# Design review of a minibinder against a bacterial YdhG-like domain

The starting design was a 79-residue helical minibinder that rested its second and third helices against strands and loops of its target, a bacterial YdhG-like domain-containing protein.

Target sequence: MSLTTVDQYLETCPQERLPILNQVRQTIKEALPDAEECIKYGIPTYYQQQNLVHFSNAKTHLGFYPTPEGIIHFAKQFSPYKTSKGAVQFPFNQEIPYDLIREVSLWRLTEVKKGL

Starting binder sequence: SSEEEVERLLDLLPELARRLKAARGDKEEAERIKARYDETVRRLKELVEHPDFVAIVIYSKSESELKRAILEKFREKQQ

The predicted pose of the binder on its target:
Amino acid sequence: MSLTTVDQYLETCPQERLPILNQVRQTIKEALPDAEECIKYGIPTYYQQQNLVHFSNAKTHLGFYPTPEGIIHFAKQFSPYKTSKGAVQFPFNQEIPYDLIREVSLWRLTEVKKGL
Amino acid sequence: SSEEEVERLLDLLPELARRLKAARGDKEEAERIKARYDETVRRLKELVEHPDFVAIVIYSKSESELKRAILEKFREKQQ
Repeated sequence: MSLTTVDQYLETCPQERLPILNQVRQTIKEALPDAEECIKYGIPTYYQQQNLVHFSNAKTHLGFYPTPEGIIHFAKQFSPYKTSKGAVQFPFNQEIPYDLIREVSLWRLTEVKKGL
Repeated sequence: SSEEEVERLLDLLPELARRLKAARGDKEEAERIKARYDETVRRLKELVEHPDFVAIVIYSKSESELKRAILEKFREKQQ
């Protein structure tokens, strides 16, 4: 069964997770009002000219995917969190850094527009 | 084995991606291929169970890098 919308994705998530996930979704949509919200790689994706950011509901953390360049650019702000090439983990047992998610999302759009 | 299934699914992903590109003139076929691609990713995620999985799928530069990186993470979980 294929997921085609972020609404459908959220329907597969535990009900207790939905307040956080909806707030993440809203934060990104506010930062990127013209981006297409879709599913790619099985996860919520925000696209404008290129994929800007993704997020995922993992078992114990929110996965956030600002690209490898975004991980490097925001390394200082991401230092409290586990990172890998292209991803940062925001544990659900801590406050989700919504302002940081907003800032990174806006930065991605600025970078994509510069690359044109 | 589960590793054999992981390898099979990792070989399938780039094939589906190429077929999806080739199907851009056929909306119905493209939707079927995309559904198959997304399901393949979902199954791999369940089998590999590694927090780096999605980033590796999204950001790997080549088919061989994707396969090597995912198998490495899968084997780490199996220890």

Helix 3 supplied most of the interface. Its Val54, Ala55 and Ile58 gathered around target Tyr65, Val57 and Ile58 met target Tyr41, and Ile58 also reached target His54. Binder Asp52 hydrogen-bonded to target Ser84, while binder Tyr59 bonded to the backbone of target Tyr65 and Thr67. From helix 2, Lys34 bonded to the backbone of target Ile39, and Val41 leaned on target Tyr41.

All structures, and the effect of every replacement, were computed rather than measured.

## 1. Pro51 to Phe

Replacing binder Pro51 with Phe decreased predicted affinity. The proline, in the loop before helix 3, had only grazed target His61 and Gln89, whereas the ring lay against target Ser84, Ala87 and Gln89. The added contact did not explain the decrease, though proline may have helped shape the loop.

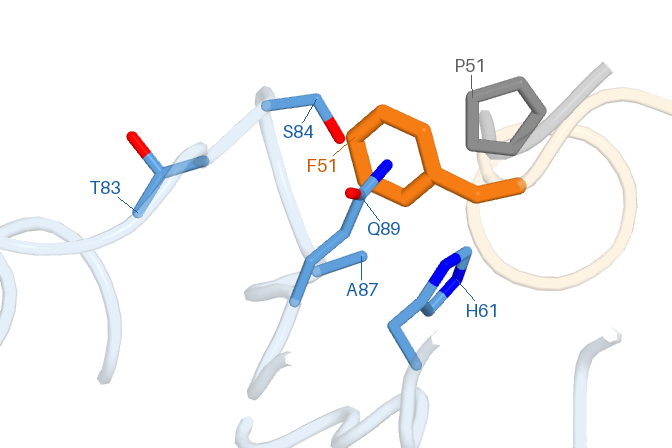
Binder Pro51 (gray) to Phe (orange), with target His61, Ser84, Ala87 and Gln89 in blue. Here and below, any dashes link polar atoms that lie close in one sampled model; the discussion ignores those that don't recur across predictions.

## 2. Val54 to Phe

Changing binder Val54 to Phe in helix 3 greatly increased predicted affinity, making this mutant the best design so far. Valine had reached only target Tyr65, while phenylalanine also covered Ile43 and Ser56 on the target's strands. The broad ring probably filled space that valine left open, outweighing the contact lost between binder Ile58 and target Tyr65.

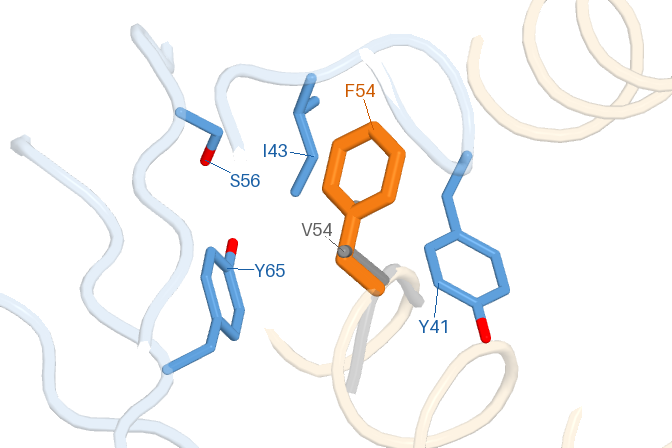
Binder Val54 to Phe, among target Tyr41, Ile43, Ser56 and Tyr65.

## 3. Pro51 to Asp and Tyr59 to Leu

With binder Pro51 changed to Asp and Tyr59 to Leu, predicted affinity fell sharply. Asp51 gained hydrogen bonds to target His61 and Tyr65, but Leu59, lacking a hydroxyl, lost tyrosine's backbone bonds and touched only target Pro68. The binder shifted, and its bonds to target Ile39 and Ser84 broke. Losing tyrosine was a plausible cause, though neither replacement was tested alone.

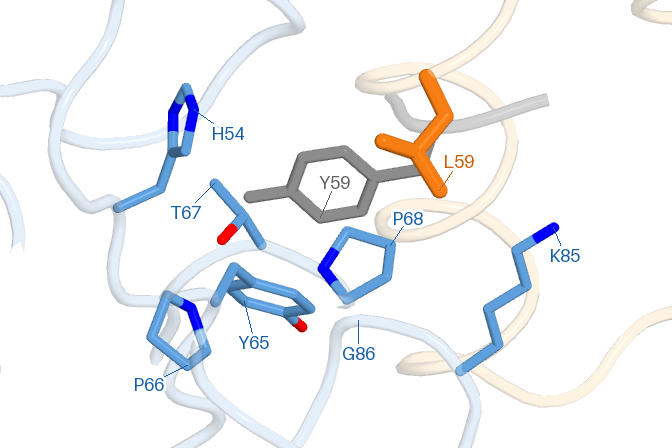
Binder Tyr59 to Leu, beside target Tyr65, Thr67, Pro68 and Gly86.

## 4. Ala55 to Leu

Binder Ala55 to Leu caused a large decrease in predicted affinity. This helix 3 alanine had sat lightly against target Tyr65 and the target loop from Ser84 to Ala87. The mutant could not be placed reliably on the target, suggesting that leucine was too bulky for the space.

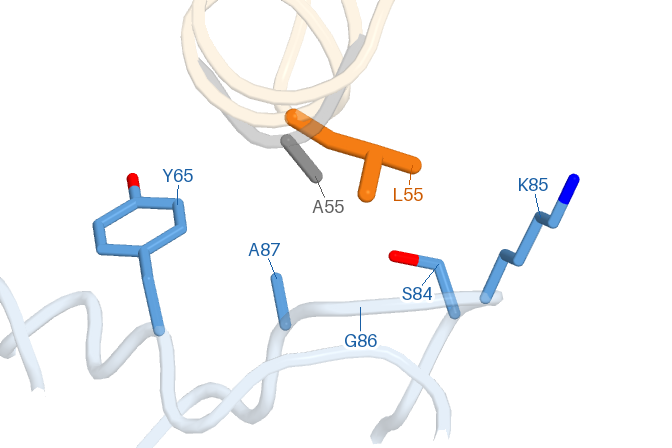
Binder Ala55 to Leu, with target Tyr65 and Ser84 through Ala87.

## 5. Phe54 to Leu and Tyr59 to Lys

Replacing binder Phe54 with Leu and Tyr59 with Lys lowered predicted affinity greatly. Both rings had contacted target Tyr65, and without them no dependable binding arrangement emerged. Losing aromatic packing and the tyrosine's hydrogen bonds together probably undermined helix 3's hold.

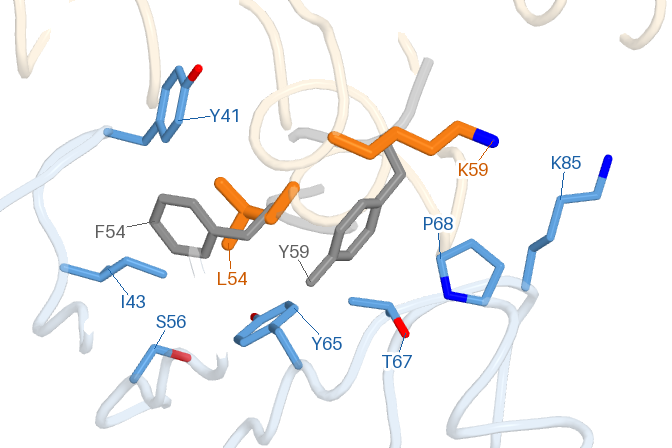
Binder Phe54 to Leu and Tyr59 to Lys, near target Ile43, Ser56, Tyr65 and Pro68.

## 6. Ala55 to Thr and Tyr59 to Met

When binder Ala55 became Thr and Tyr59 became Met, predicted affinity dropped steeply. The binder's placement was uncertain, so its new contacts could not be read. Branched threonine may have crowded the target loop, and methionine had no hydroxyl to offer the target backbone.

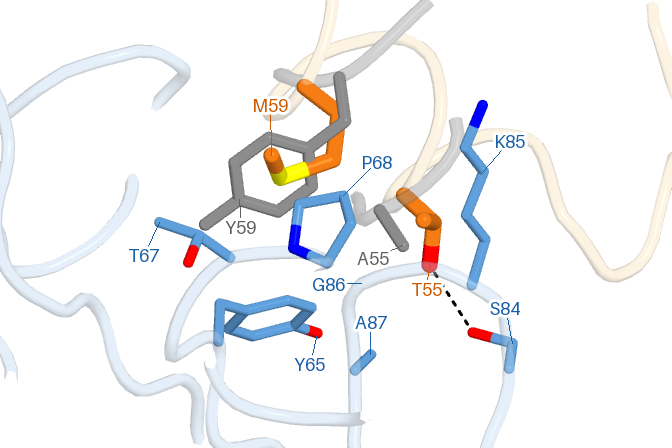
Binder Ala55 to Thr and Tyr59 to Met, near target Tyr65, Thr67, Pro68 and Gly86.

## 7. Phe54 to His and Ser64 to Glu

Binder Phe54 to His, paired with Ser64 to Glu, decreased predicted affinity by a wide margin. Histidine still met target Ile43 and Tyr65 but no longer Ser56, and its smaller, polar ring may have suited this patch poorly. Position 64, in helix 4, had no consistent target contact either way, although an indirect effect remained possible.

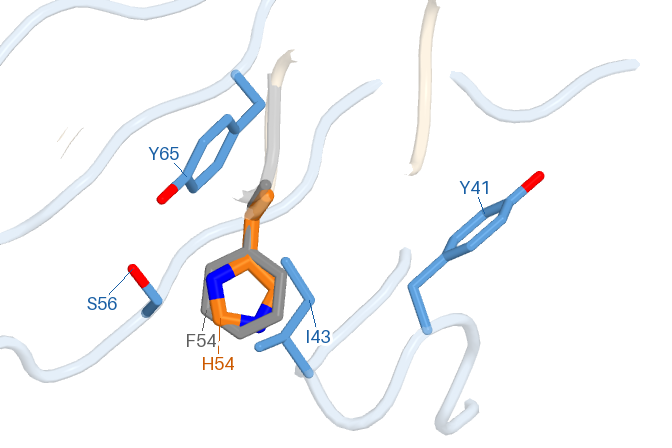
Binder Phe54 to His, among target Tyr41, Ile43, Ser56 and Tyr65.

## 8. Phe54 to Ile

Exchanging binder Phe54 for Ile reduced predicted affinity. The contacts reverted to the valine pattern, with position 54 touching only target Tyr65 and binder Ile58 returning to that residue. Hydrophobicity apparently was not enough without the ring's reach.

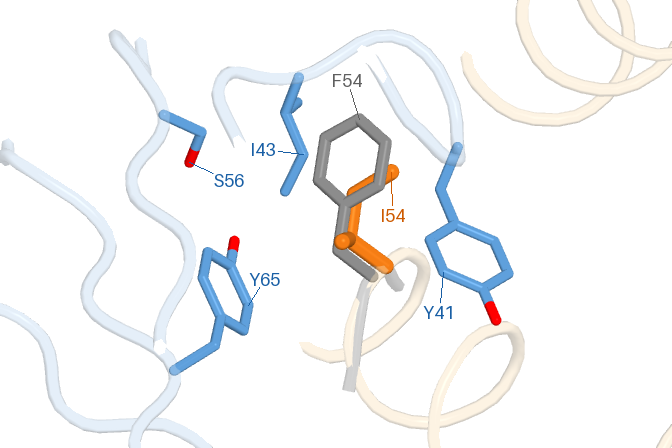
Binder Phe54 to Ile, with target Tyr41, Ile43, Ser56 and Tyr65.

## 9. Val41 to Leu and Asp52 to Ser

The mutant combining binder Val41 to Leu and Asp52 to Ser had lower predicted affinity. Leucine sat more fully against target Tyr41, but the shorter serine lost the hydrogen bond to target Ser84. Binder Lys34 also lost its bond to target Ile39, while binder Asp38 gained one to target Ser2. The lost bonds probably mattered more than the gains.

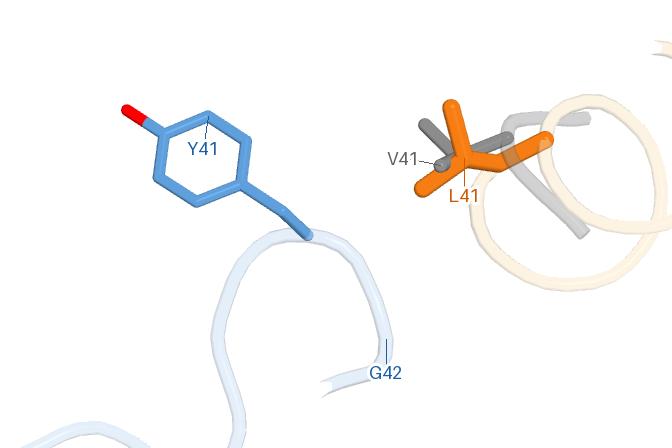
Binder Val41 to Leu, beside target Tyr41 and Gly42.

## 10. Glu7 to Arg and Ala35 to Leu

Changing binder Glu7 to Arg and Ala35 to Leu increased predicted affinity, and both joined Phe54 in the best design so far. On helix 2, leucine rested on target Ser2, which alanine had only brushed, and binder Asp38 now lay against target Tyr41 and bonded to its backbone. Position 7, in helix 1, made no lasting target contact before or after. A better seated helix 2 could explain the gain, but neither replacement was isolated.

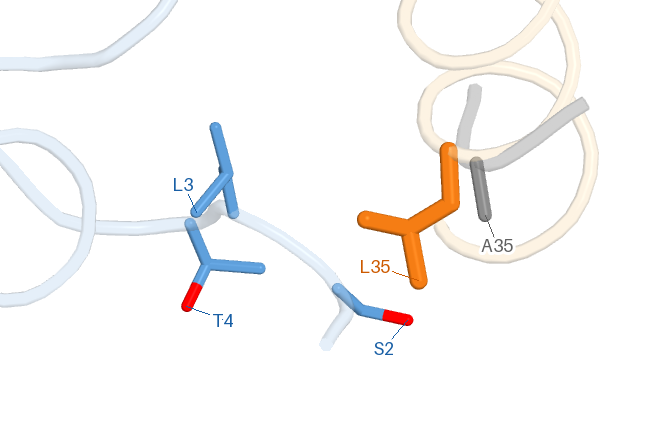
Binder Ala35 to Leu, beside target Ser2, Leu3 and Thr4.

## 11. Tyr37 to Ile and Ile58 to Leu

Binder Tyr37 to Ile and Ile58 to Leu together decreased predicted affinity. Both positions still touched target Tyr41, and Leu58 kept target His54 while adding Tyr65. The only contact lost was between binder Asp38 and target Gly42, which left the decrease largely unexplained.

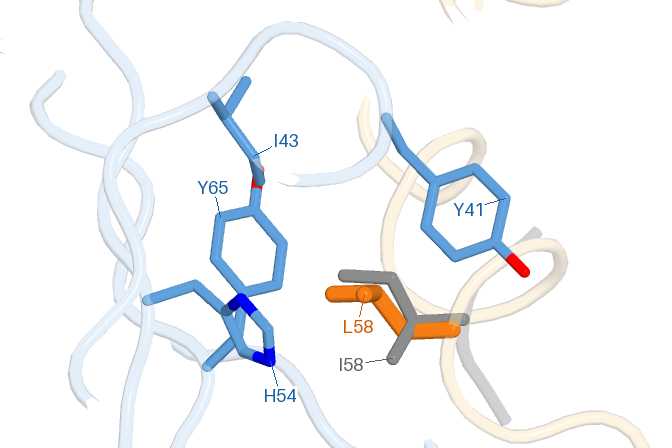
Binder Ile58 to Leu, among target Tyr41, Ile43, His54 and Tyr65.

## 12. Tyr59 to Glu

Replacing binder Tyr59 with Glu sharply decreased predicted affinity. Glutamate retained contact with target Pro68 but lost the backbone bonds to Tyr65 and Thr67 and the packing against those residues and Gly86. Binder Asp38 and Ala55 lost contacts too. This single replacement showed the tyrosine's importance, probably as a ring and a hydrogen-bonding group in one side chain.

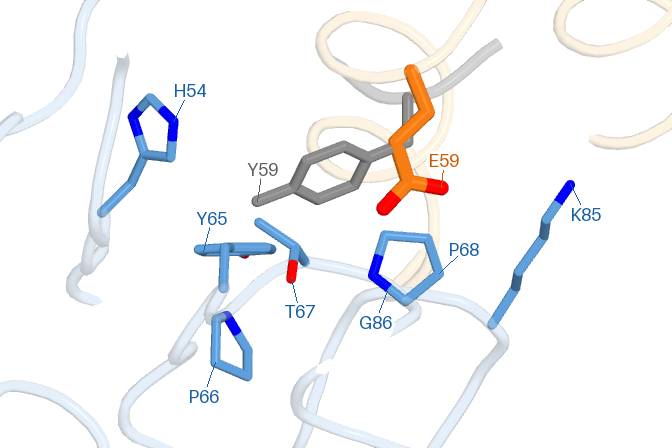
Binder Tyr59 to Glu, beside target Tyr65, Thr67, Pro68 and Gly86.

## 13. Asp38 to Glu

Lengthening binder Asp38 to Glu brought predicted affinity down. Glutamate kept the backbone bond to target Tyr41, added one to Gly42 and reached target Lys40. However, binder Lys34 lost its bond to target Ile39, and binder Pro51 came away from target Gln89. The longer side chain may have gained locally at the expense of the wider fit.

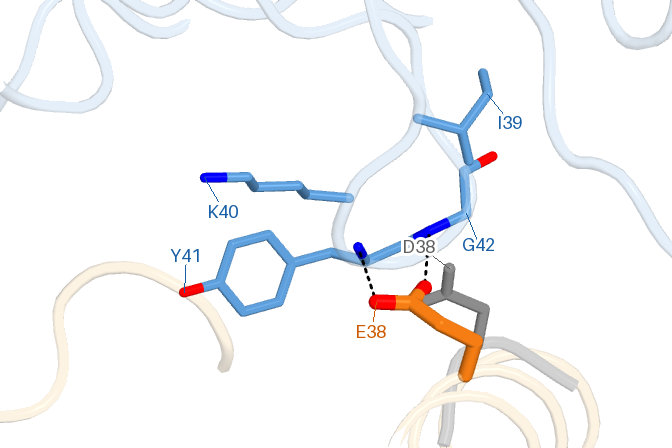
Binder Asp38 to Glu, along target Ile39, Lys40, Tyr41 and Gly42.

## 14. Arg42 to Met and Lys45 to Ala

With binder Arg42 changed to Met and Lys45 to Ala, predicted affinity rose, and both were carried into the best design so far. Neither original helix 2 residue had steadily touched the target, nor did Ala45. Methionine settled against target Gly42, and binder Ala55 gained contact with target Gly86. A flexible nonpolar side chain may have suited the exposed glycine, though removing two positive charges could also have contributed.

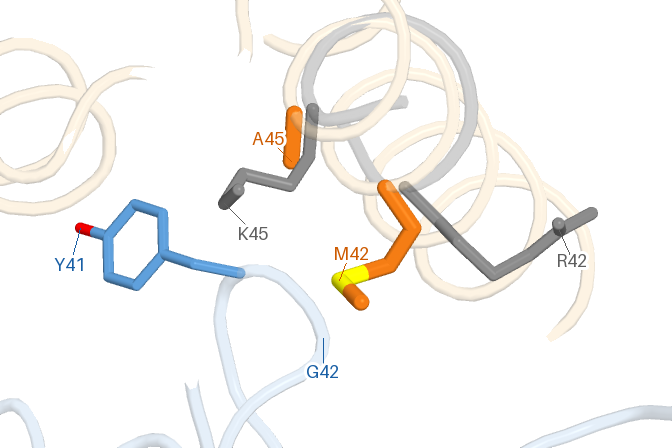
Binder Arg42 to Met and Lys45 to Ala, with target Tyr41 and Gly42.

## 15. Phe54 to Tyr and Ile58 to Phe

Binder Phe54 to Tyr with Ile58 to Phe gave a decrease in predicted affinity. Tyr54 kept phenylalanine's partners, and Phe58 added target Lys40 and Ile43 to those of isoleucine. Binder Met42 reached target Leu3, but binder Ala55 lost target Tyr65 and Ala87, and binder Asp38 lost target Gly42. The extra bulk may have lifted neighbouring residues off the surface.

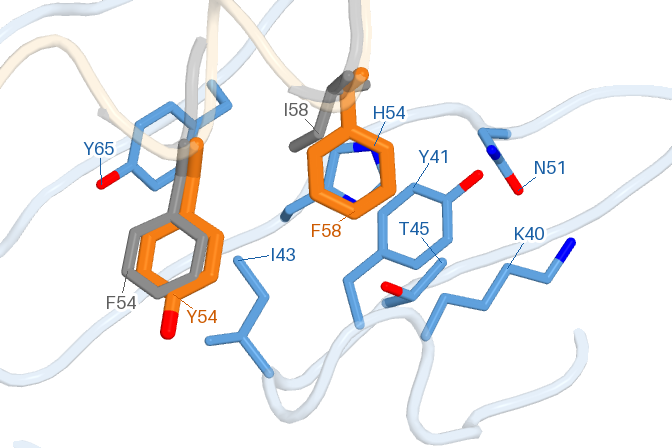
Binder Phe54 to Tyr and Ile58 to Phe, among target Lys40, Tyr41, Ile43, His54 and Tyr65.

## 16. Lys34 to Val and Asp52 to Ala

After binder Lys34 became Val and Asp52 became Ala, predicted affinity decreased. The nonpolar side chains could not keep the hydrogen bonds to target Ile39 and Ser84, respectively. Binder Ala55 also lost target Tyr65, while binder Pro51 gained target His61. One or both bonds probably helped secure the interface.

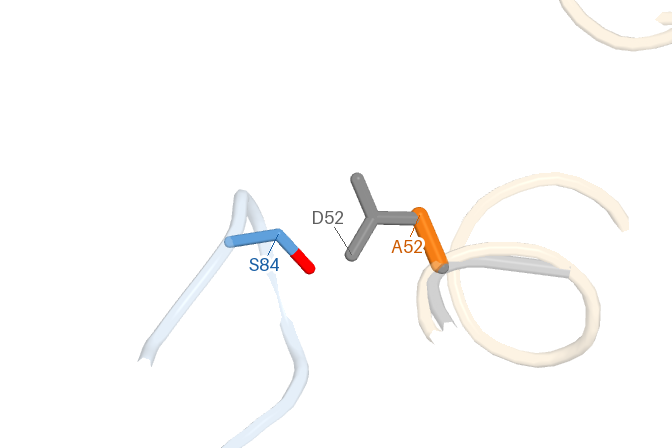
Binder Asp52 to Ala, beside target Ser84.

## The final design

The best design overall was mutant 14, with predicted affinity far above that of the start and a confidently modelled interface. It carried Glu7 to Arg, Ala35 to Leu, Arg42 to Met, Lys45 to Ala and Val54 to Phe.

Final binder sequence: SSEEEVRRLLDLLPELARRLKAARGDKEEAERIKLRYDETVMRLAELVEHPDFFAIVIYSKSESELKRAILEKFREKQQ

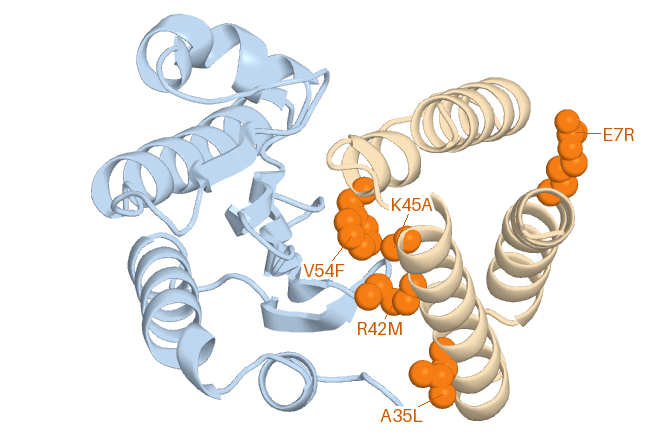
The final complex, with the target pale blue, the binder pale orange and side chains differing from the start as orange spheres.

## What this target wanted from a binder

The predictions favored two aromatic anchors on helix 3: Phe54 across target Ile43, Ser56 and Tyr65, and Tyr59 bonded to the backbone of target Tyr65 and Thr67. Between them, they favored a small Ala55 facing the target loop around Gly86, and an aliphatic Ile58 against target Tyr41 and His54.

Around this core, the favored designs kept hydrogen bonds from binder Lys34, Asp38 and Asp52 to target Ile39, Tyr41 and Ser84, respectively. Binder Tyr37, Val41 and Val57 surrounded target Tyr41. Nonpolar Leu35 and Met42 extended helix 2's contact, although each arrived with a second replacement.

The predictions argued most strongly against enlarging Ala55 or giving up Tyr59. They also disfavored every tested alternative to Phe54, a ring at position 51, a longer acid at 38, and pairs that removed Asp52 or Ile58. Added contacts did not raise predicted affinity when established hydrogen bonds were lost in exchange.